# Shaping a minibinder against an Mth938 domain-containing protein

A protein surface that mixes aromatic rings with charged side chains poses an awkward chemical problem. The rings offer surface to bury, but covering them risks stripping water from neighbouring charges that then need partners. The site considered here, on an Mth938 domain-containing protein, is such a mixture, presented mostly on loops. A helical minibinder of 66 residues is fitted to it one swap at a time, with each round built on the best design so far, called the template. All structures and effects on binding are computed rather than measured, and may be mistaken.

Target sequence: MASKSSPKILSVEWGSIEIEGVDAGKDFKVFPGGARPWDWSETGTRHQPGIQVADVQELLDKGATTVVLSRGMHLKLHVDASTHEFLEGKNITVHVAETREAVNIYNSLAQDGTLVGGLFHSTC

Starting binder: SELYLYYLRQYFTEDQLRQIIRALYEEDPVIAEQQLRFLRRAADRGDTENFQDGVDALRDVYRELQ

Computed backbone of the complex, before any changes:
Amino acid sequence: MASKSSPKILSVEWGSIEIEGVDAGKDFKVFPGGARPWDWSETGTRHQPGIQVADVQELLDKGATTVVLSRGMHLKLHVDASTHEFLEGKNITVHVAETREAVNIYNSLAQDGTLVGGLFHSTC
Amino acid sequence: SELYLYYLRQYFTEDQLRQIIRALYEEDPVIAEQQLRFLRRAADRGDTENFQDGVDALRDVYRELQ
Repeated sequence: MASKSSPKILSVEWGSIEIEGVDAGKDFKVFPGGARPWDWSETGTRHQPGIQVADVQELLDKGATTVVLSRGMHLKLHVDASTHEFLEGKNITVHVAETREAVNIYNSLAQDGTLVGGLFHSTC
Repeated sequence: SELYLYYLRQYFTEDQLRQIIRALYEEDPVIAEQQLRFLRRAADRGDTENFQDGVDALRDVYRELQ
């Protein structure tokens, strides 16, 4: 199966992210080959303790070797310590940043041809 | 519509809301307009979950003013 490229994030503003090939939305999972809305109820994620292992698993399943995790535009979204441990154990490079900076990091990696995935949250 | 303003008064006094909106515009007028538009759209659509997300963001702003 051929690797697919990570899509470009076209714009980000409060409450709205535009990504190549999908309708705009508030929260996204993005990975090599595509993007889809990120519904926090699928895994029970909350701002604290934050992003869970189950939230990042799909990124790895789609082939990401680097992940970008956004913290929201008010930095309310955290990354659970267990998620950091999981990714480290898989030798996945991780970037954690405020959402607008996270988008910049992601797009730079995608432009360079990196198999990058990410979780993007465009409110708190 | 201005329905969202009516709903916001269920969470904030008029004085609190005035302080919040002033603070939003002082920080970044473009983001301020985006935040208010998000609330207005959520209210007009009956999108309770997104409206609450917008309210929580305004609570954060007010907390920072204290």

## Round 1: Gln35→Ala

Gln35, on the binder's third helix, lies against the indole ring of the target's Trp14. The binder bearing Gln35→Ala is predicted to fall far short of the template, which is kept. No reliable bound arrangement emerges, suggesting that a methyl group is too short to replace glutamine against the ring.

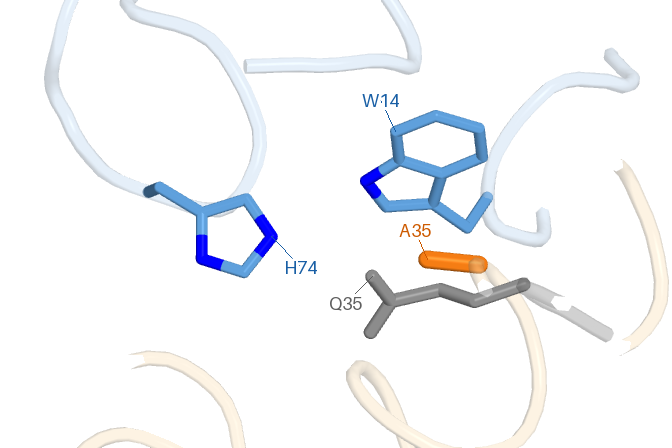
Gln35→Ala beside the target's Trp14 and His74, with the old side chain in gray, the new one in orange and target residues in blue. Dashes in these pictures mark polar contacts in a single prediction; the text goes by what most predictions agree on, which may be fewer bonds.

## Round 2: Asp53→Glu

On the binder's fourth helix, Asp53 forms a salt bridge with the target's Lys26. According to the prediction, Asp53→Glu makes the binder better at holding the target, and the variant becomes the template. Glutamate keeps the bridge, packs against Lys26 and Thr123, and hydrogen-bonds to Thr123. Its extra methylene probably supplies useful reach and contact surface.

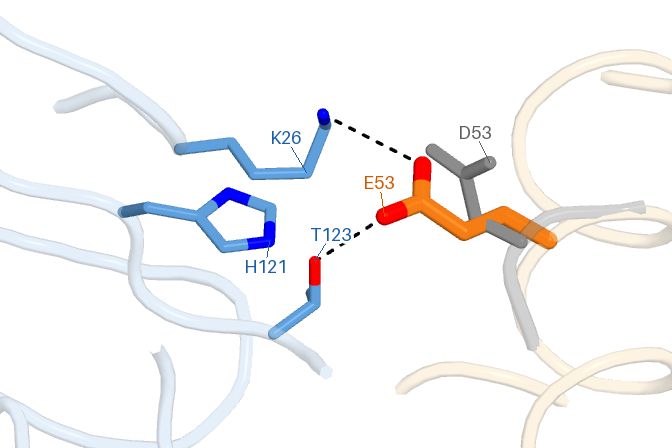
Asp53→Glu with the target's Lys26, His121 and Thr123.

## Round 3: Phe38→Leu

The binder's Phe38, in the third helix, rests on the target's Trp14 and Gly15. Once Phe38→Leu is made, the binder is expected to grip far more loosely, so phenylalanine stays. The variant finds no convincing placement. Glycine leaves the backbone exposed, and a flat ring may cover it and the adjacent tryptophan better than a branched chain can.

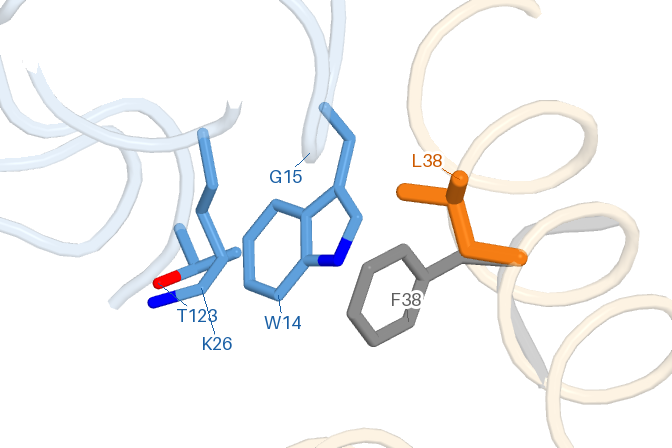
Phe38→Leu, laid onto the earlier design's pose, with the target's Trp14, Gly15, Lys26 and Thr123.

## Round 4: Gln35→Tyr

In the present template, the binder's Gln35 both touches the target's Trp14 and hydrogen-bonds to His74. Grafting Gln35→Tyr onto the template loosens its predicted grip, and the swap is dropped.

Tyrosine preserves both interactions, but others shift. The binder's Phe38 gains contact with Thr123, and its Asp60 with His74. Meanwhile its Asp28 and Ile31 lose the target's Arg100, and its Glu53 stops packing on Lys26. Accommodating the larger ring seems to cost more than it returns.

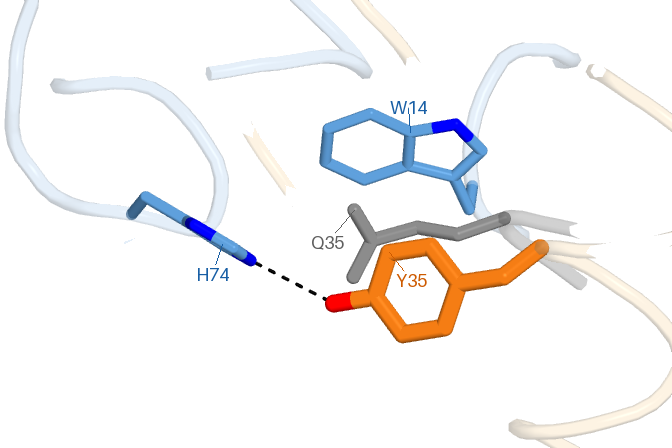
Gln35→Tyr with the target's Trp14 and His74.

## Round 5: Glu53→Trp

The binder's Glu53 pairs with the target's Lys26 and hydrogen-bonds to Thr123, packing against both. With Glu53→Trp, computed binding gets better, and tryptophan enters the template.

Only packing on Lys26 remains at this position. Elsewhere, the binder's Ile31 reaches the target's Met73 and its Asn50 hydrogen-bonds to Lys26. Lysine has a long hydrocarbon stem beneath its charge, and a broad indole against that stem, perhaps with cation–π attraction, may be worth more than an exposed salt bridge.

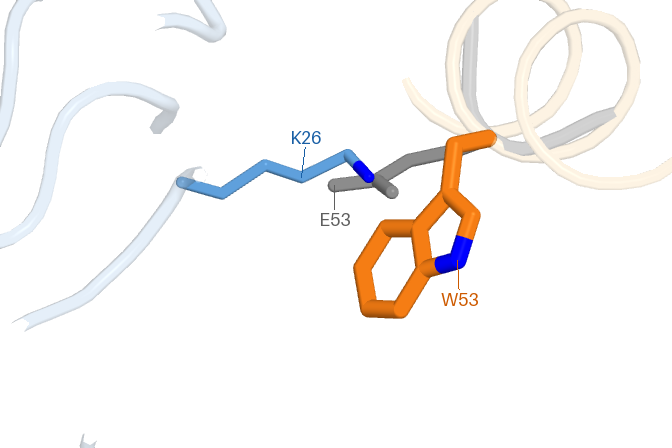
Glu53→Trp and the target's Lys26, with the old binder laid onto the new pose.

## Round 6: Gln35→Phe

The binder's Gln35 still contacts the target's Trp14 and His74. For Gln35→Phe, the predicted outcome is a large loss of affinity, and the template stands. The complex cannot be modelled with confidence. Phenylalanine has roughly tyrosine's bulk without its hydroxyl, so the steeper decline suggests that a polar group able to meet His74 matters.

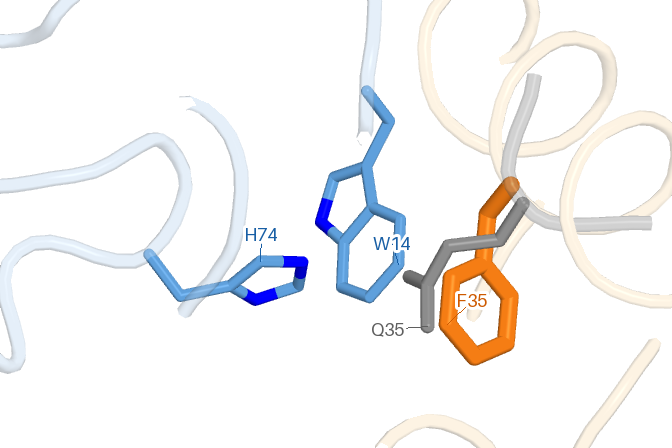
Gln35→Phe with the target's Trp14 and His74.

## Round 7: Ala57→Ser

From the fourth helix, the binder's Ala57 presses its methyl group against the target's Trp14. The binder bearing Ala57→Ser is predicted to underperform the template by a wide margin and is set aside. Serine still touches Trp14, so the contacts do not explain the result. The hydroxyl may be costly to bury, and serine is also less favorable in a helix.

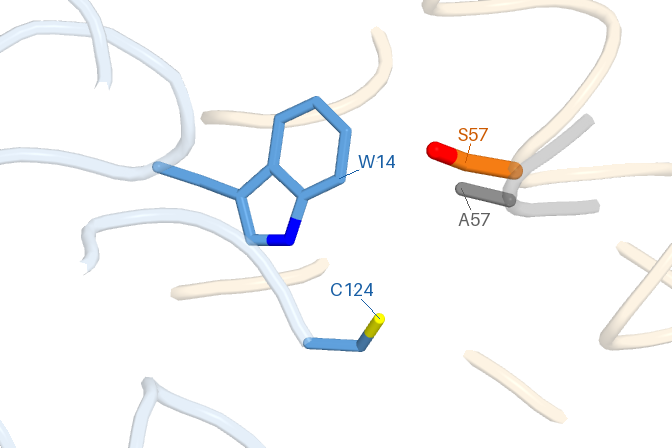
Ala57→Ser with the target's Trp14 and Cys124.

## Round 8: Ile31→Ser

Ile31, in the binder's third helix, nestles against the target's Trp14, Met73 and Arg100. According to the prediction, Ile31→Ser makes the binder much worse at holding the target, and isoleucine is retained. No dependable binding mode is found. A small polar residue presumably leaves bare the nonpolar patch formed by the indole, the methionine and the arginine's stem.

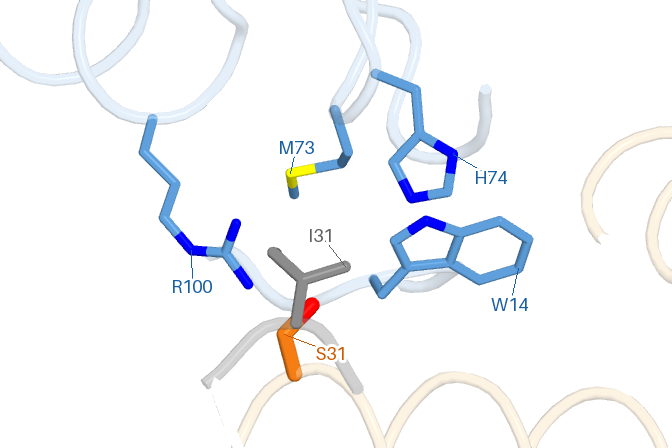
Ile31→Ser with the target's Trp14, Met73, His74 and Arg100.

## Round 9: Ile31→Arg

The same binder isoleucine, packed against the target's Trp14, Met73 and Arg100, now gives way to a long, charged residue. Once Ile31→Arg is made, the expected grip is far looser, and the template is unchanged. Again the binder has no well-defined placement. Arginine would bring positive charge near Arg100, and together with serine it suggests that this position needs compact hydrophobic bulk.

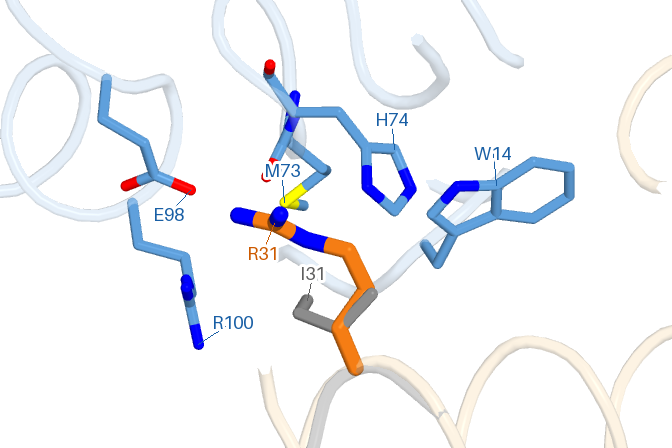
Ile31→Arg, laid onto the earlier design's pose, with the target's Trp14, Met73, His74, Glu98 and Arg100.

## Round 10: Glu27→Asp

Glu27, on the binder's second helix, hydrogen-bonds to the target's His74. Grafting Glu27→Asp onto the template greatly loosens its modelled grip, so glutamate remains. Aspartate only grazes the histidine. The charge is the same, which points to reach: one methylene fewer apparently leaves the carboxylate too distant to bond.

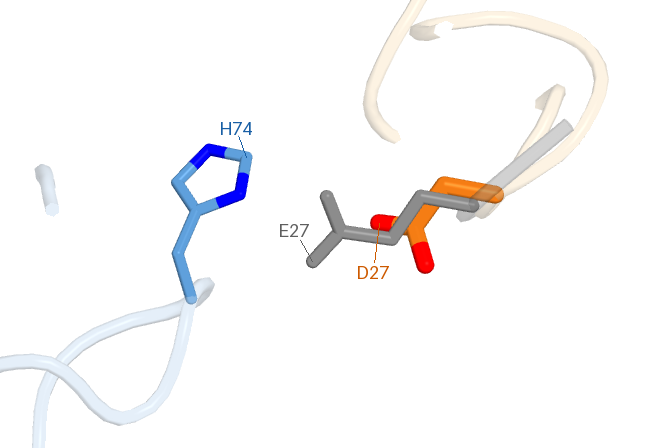
Glu27→Asp with the target's His74.

## Round 11: Arg41→Lys

The binder's Arg41, on the third helix, forms a salt bridge with Glu13 on a strand of the target. With Arg41→Lys, predicted binding stays about where it was, and the template keeps arginine. Lysine makes little contact with Glu13. A long, positive side chain in the vicinity may therefore suffice without a close ion pair.

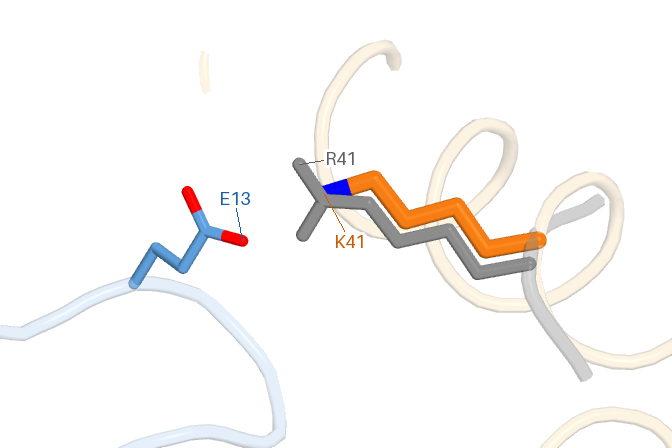
Arg41→Lys with the target's Glu13.

## Round 12: Asn50→Glu

Asn50, in the binder's fourth helix, hydrogen-bonds to the target's Lys26. For Asn50→Glu, the prediction is a gain of affinity, and this design becomes the template.

Glutamate makes no persistent contact with the target, and the binder's Phe38 loses a contact with Lys26, so direct interactions do not account for the gain. Longer-range attraction to the lysine could contribute, as could glutamate's greater preference for helices.

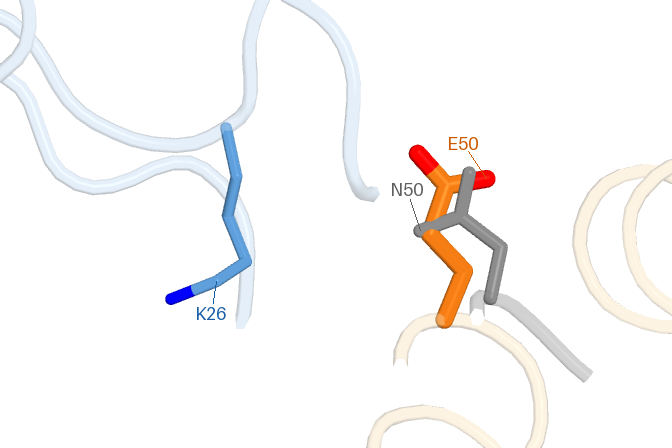
Asn50→Glu with the target's Lys26.

## Round 13: Trp53→Tyr

The binder's Trp53 lies along the target's Lys26. The binder bearing Trp53→Tyr is predicted to underperform the template and is not carried forward. Tyrosine packs on the same lysine, so the difference may be one of degree, with a single ring offering less surface than the fused rings of indole.

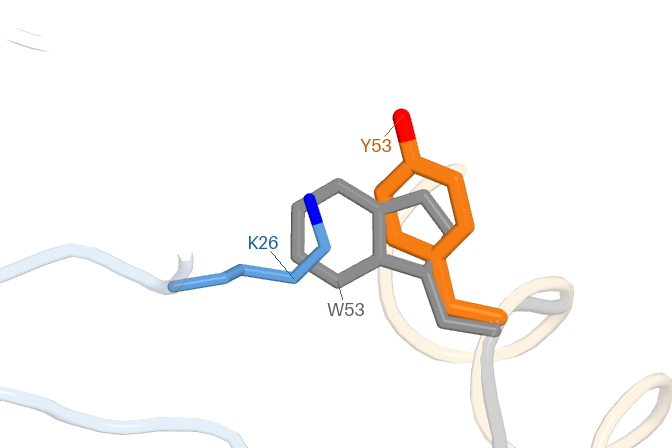
Trp53→Tyr with the target's Lys26.

## Round 14: Asp28→Tyr

From a loop of the binder, Asp28 forms a salt bridge with the target's Arg100. According to the prediction, Asp28→Tyr makes the binder far worse at holding the target, and aspartate stays. The binder adopts a different pose, with tyrosine against the target's Trp14, His74 and Cys124. These contacts seem a poor exchange for an ion pair that may help set the binder's orientation.

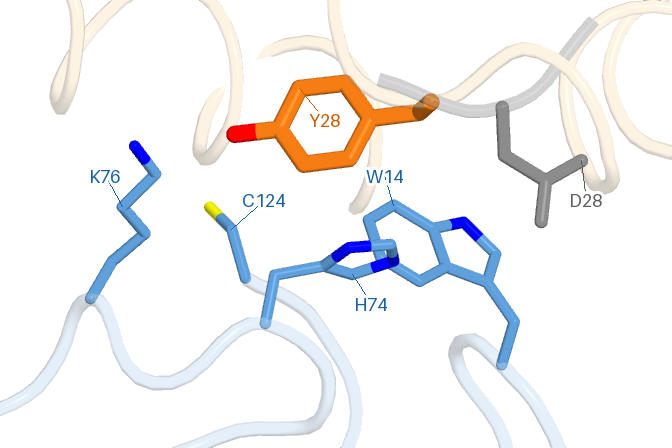
Asp28→Tyr with the target's Trp14, His74, Lys76 and Cys124, the old binder laid onto the new pose.

## Round 15: Arg37→Met

Arg37, one helical turn from Arg41 in the binder, also pairs with the target's Glu13. Once Arg37→Met is made, the binder is expected to grip much more loosely, and the swap is discarded. Its position on the target becomes uncertain. Methionine offers length without charge, which suggests that the pairing with Glu13 is arginine's main contribution.

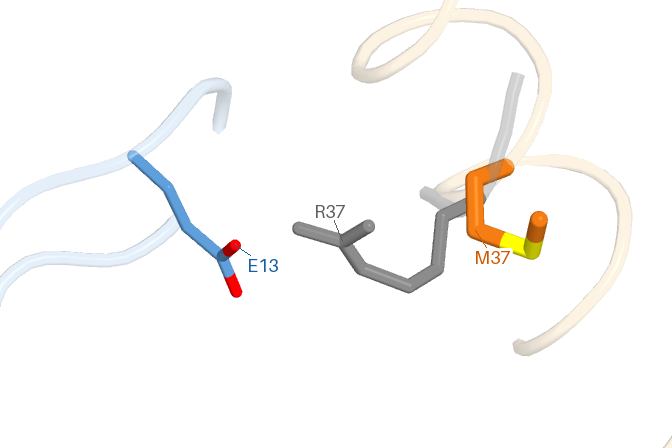
Arg37→Met with the target's Glu13.

## Round 16: Arg41→Val

The binder's Arg41 is still bridged to the target's Glu13. Grafting Arg41→Val onto the template sharply loosens its predicted grip, so arginine is kept. Valine has no lasting contact with the target. Since lysine is tolerated with little contact, the likely cost is the missing positive charge, perhaps compounded by a β-branched residue within a helix.

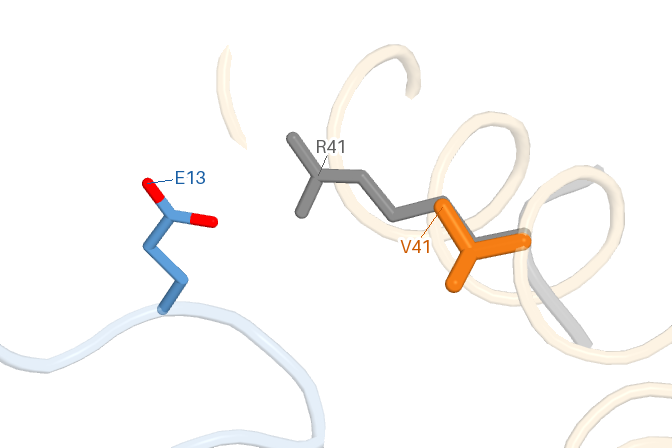
Arg41→Val with the target's Glu13.

## Round 17: Gln35→Glu

The binder's Gln35 continues to pack on the target's Trp14 and bond to His74. With Gln35→Glu, computed binding gets much worse, and glutamine remains. No trustworthy complex results, although the two side chains are nearly identical in shape. Glutamate lacks the amide's hydrogen-bond donor and would place a charge against the indole, and either change could be responsible.

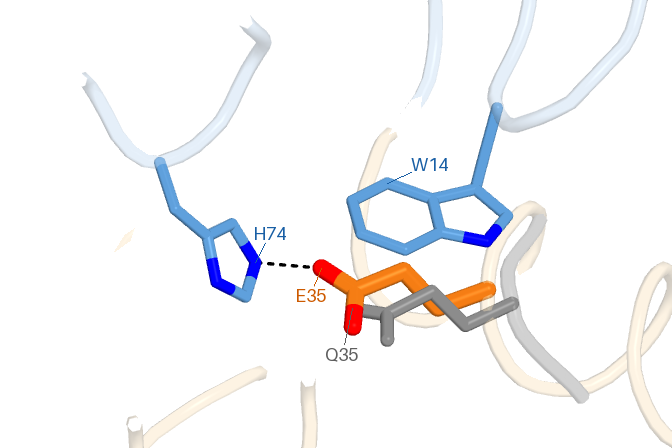
Gln35→Glu with the target's Trp14 and His74.

## Round 18: Trp53→Glu

This swap replaces the binder's Trp53, packed on the target's Lys26, with the earlier glutamate, now alongside Glu50. For Trp53→Glu, the predicted outcome is a large loss of affinity, and tryptophan is retained.

Glutamate recovers its salt bridge to Lys26, its hydrogen bond to Thr123 and its packing on both. The binder's Phe38 also gains contact with these residues, but its Arg41 loses the bridge to Glu13. The added contacts apparently cannot replace the indole's broad surface, and repulsion between Glu50 and Glu53 may add to the cost.

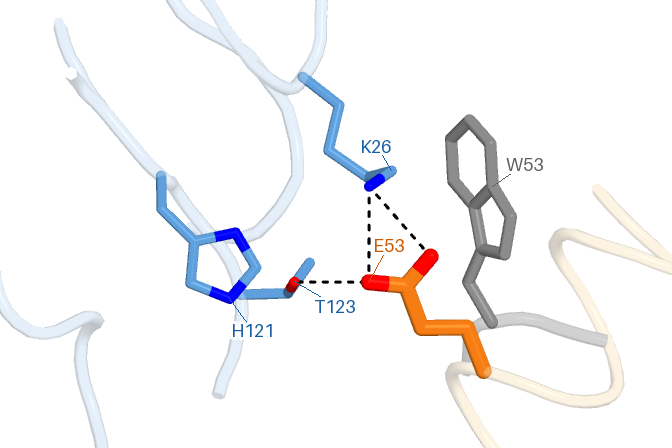
Trp53→Glu with the target's Lys26, His121 and Thr123.

## The resulting design

The best design is the template from round 12, which differs from the start by Asn50→Glu + Asp53→Trp. It is predicted to bind far better than the starting binder, and its interface is modelled with confidence.

Final binder: SELYLYYLRQYFTEDQLRQIIRALYEEDPVIAEQQLRFLRRAADRGDTEEFQWGVDALRDVYRELQ

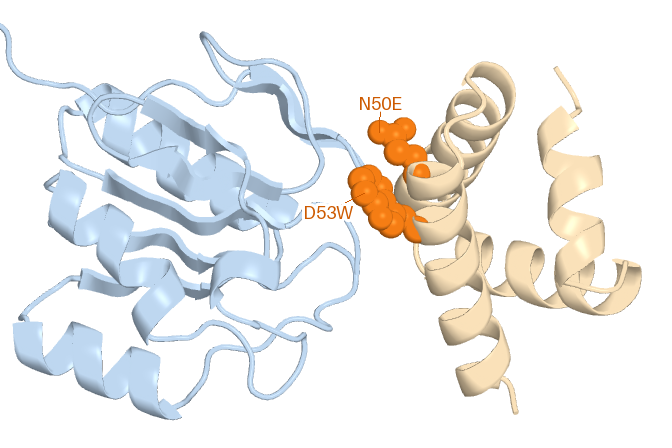
The whole final complex, with the target in pale blue, the binder in pale orange and the side chains that differ from the start as orange spheres.

## What the target asks of a binder

The predictions favor a close-fitting cover over the target's Trp14 and its neighbours. On the binder, this means an aromatic ring at position 38, a small nonpolar residue at 57, compact hydrophobic bulk at 31 against Met73 and Arg100, and a neutral amide at 35 that also bonds to His74. The binder's Gln34 bonds to the backbone of Trp14, though its importance is untested.

Around this centre, the predictions favor complementary side chains with enough reach: arginine at binder position 37 and arginine or lysine at 41 for the target's Glu13, aspartate at 28 for Arg100, and glutamate at 27 near His74. The binder's Glu64 pairs with Lys76 but is likewise untested. The target's Lys26 is best served by tryptophan at 53, in preference to a direct salt bridge, with glutamate nearby at 50.

The changes to avoid, on this computed evidence, are polar or charged residues at 31 and 57, leucine at 38, a shorter acid at 27, and loss of the charges facing Glu13 and Arg100. At position 35, smaller, aromatic and acidic replacements are all predicted to bind less well than glutamine.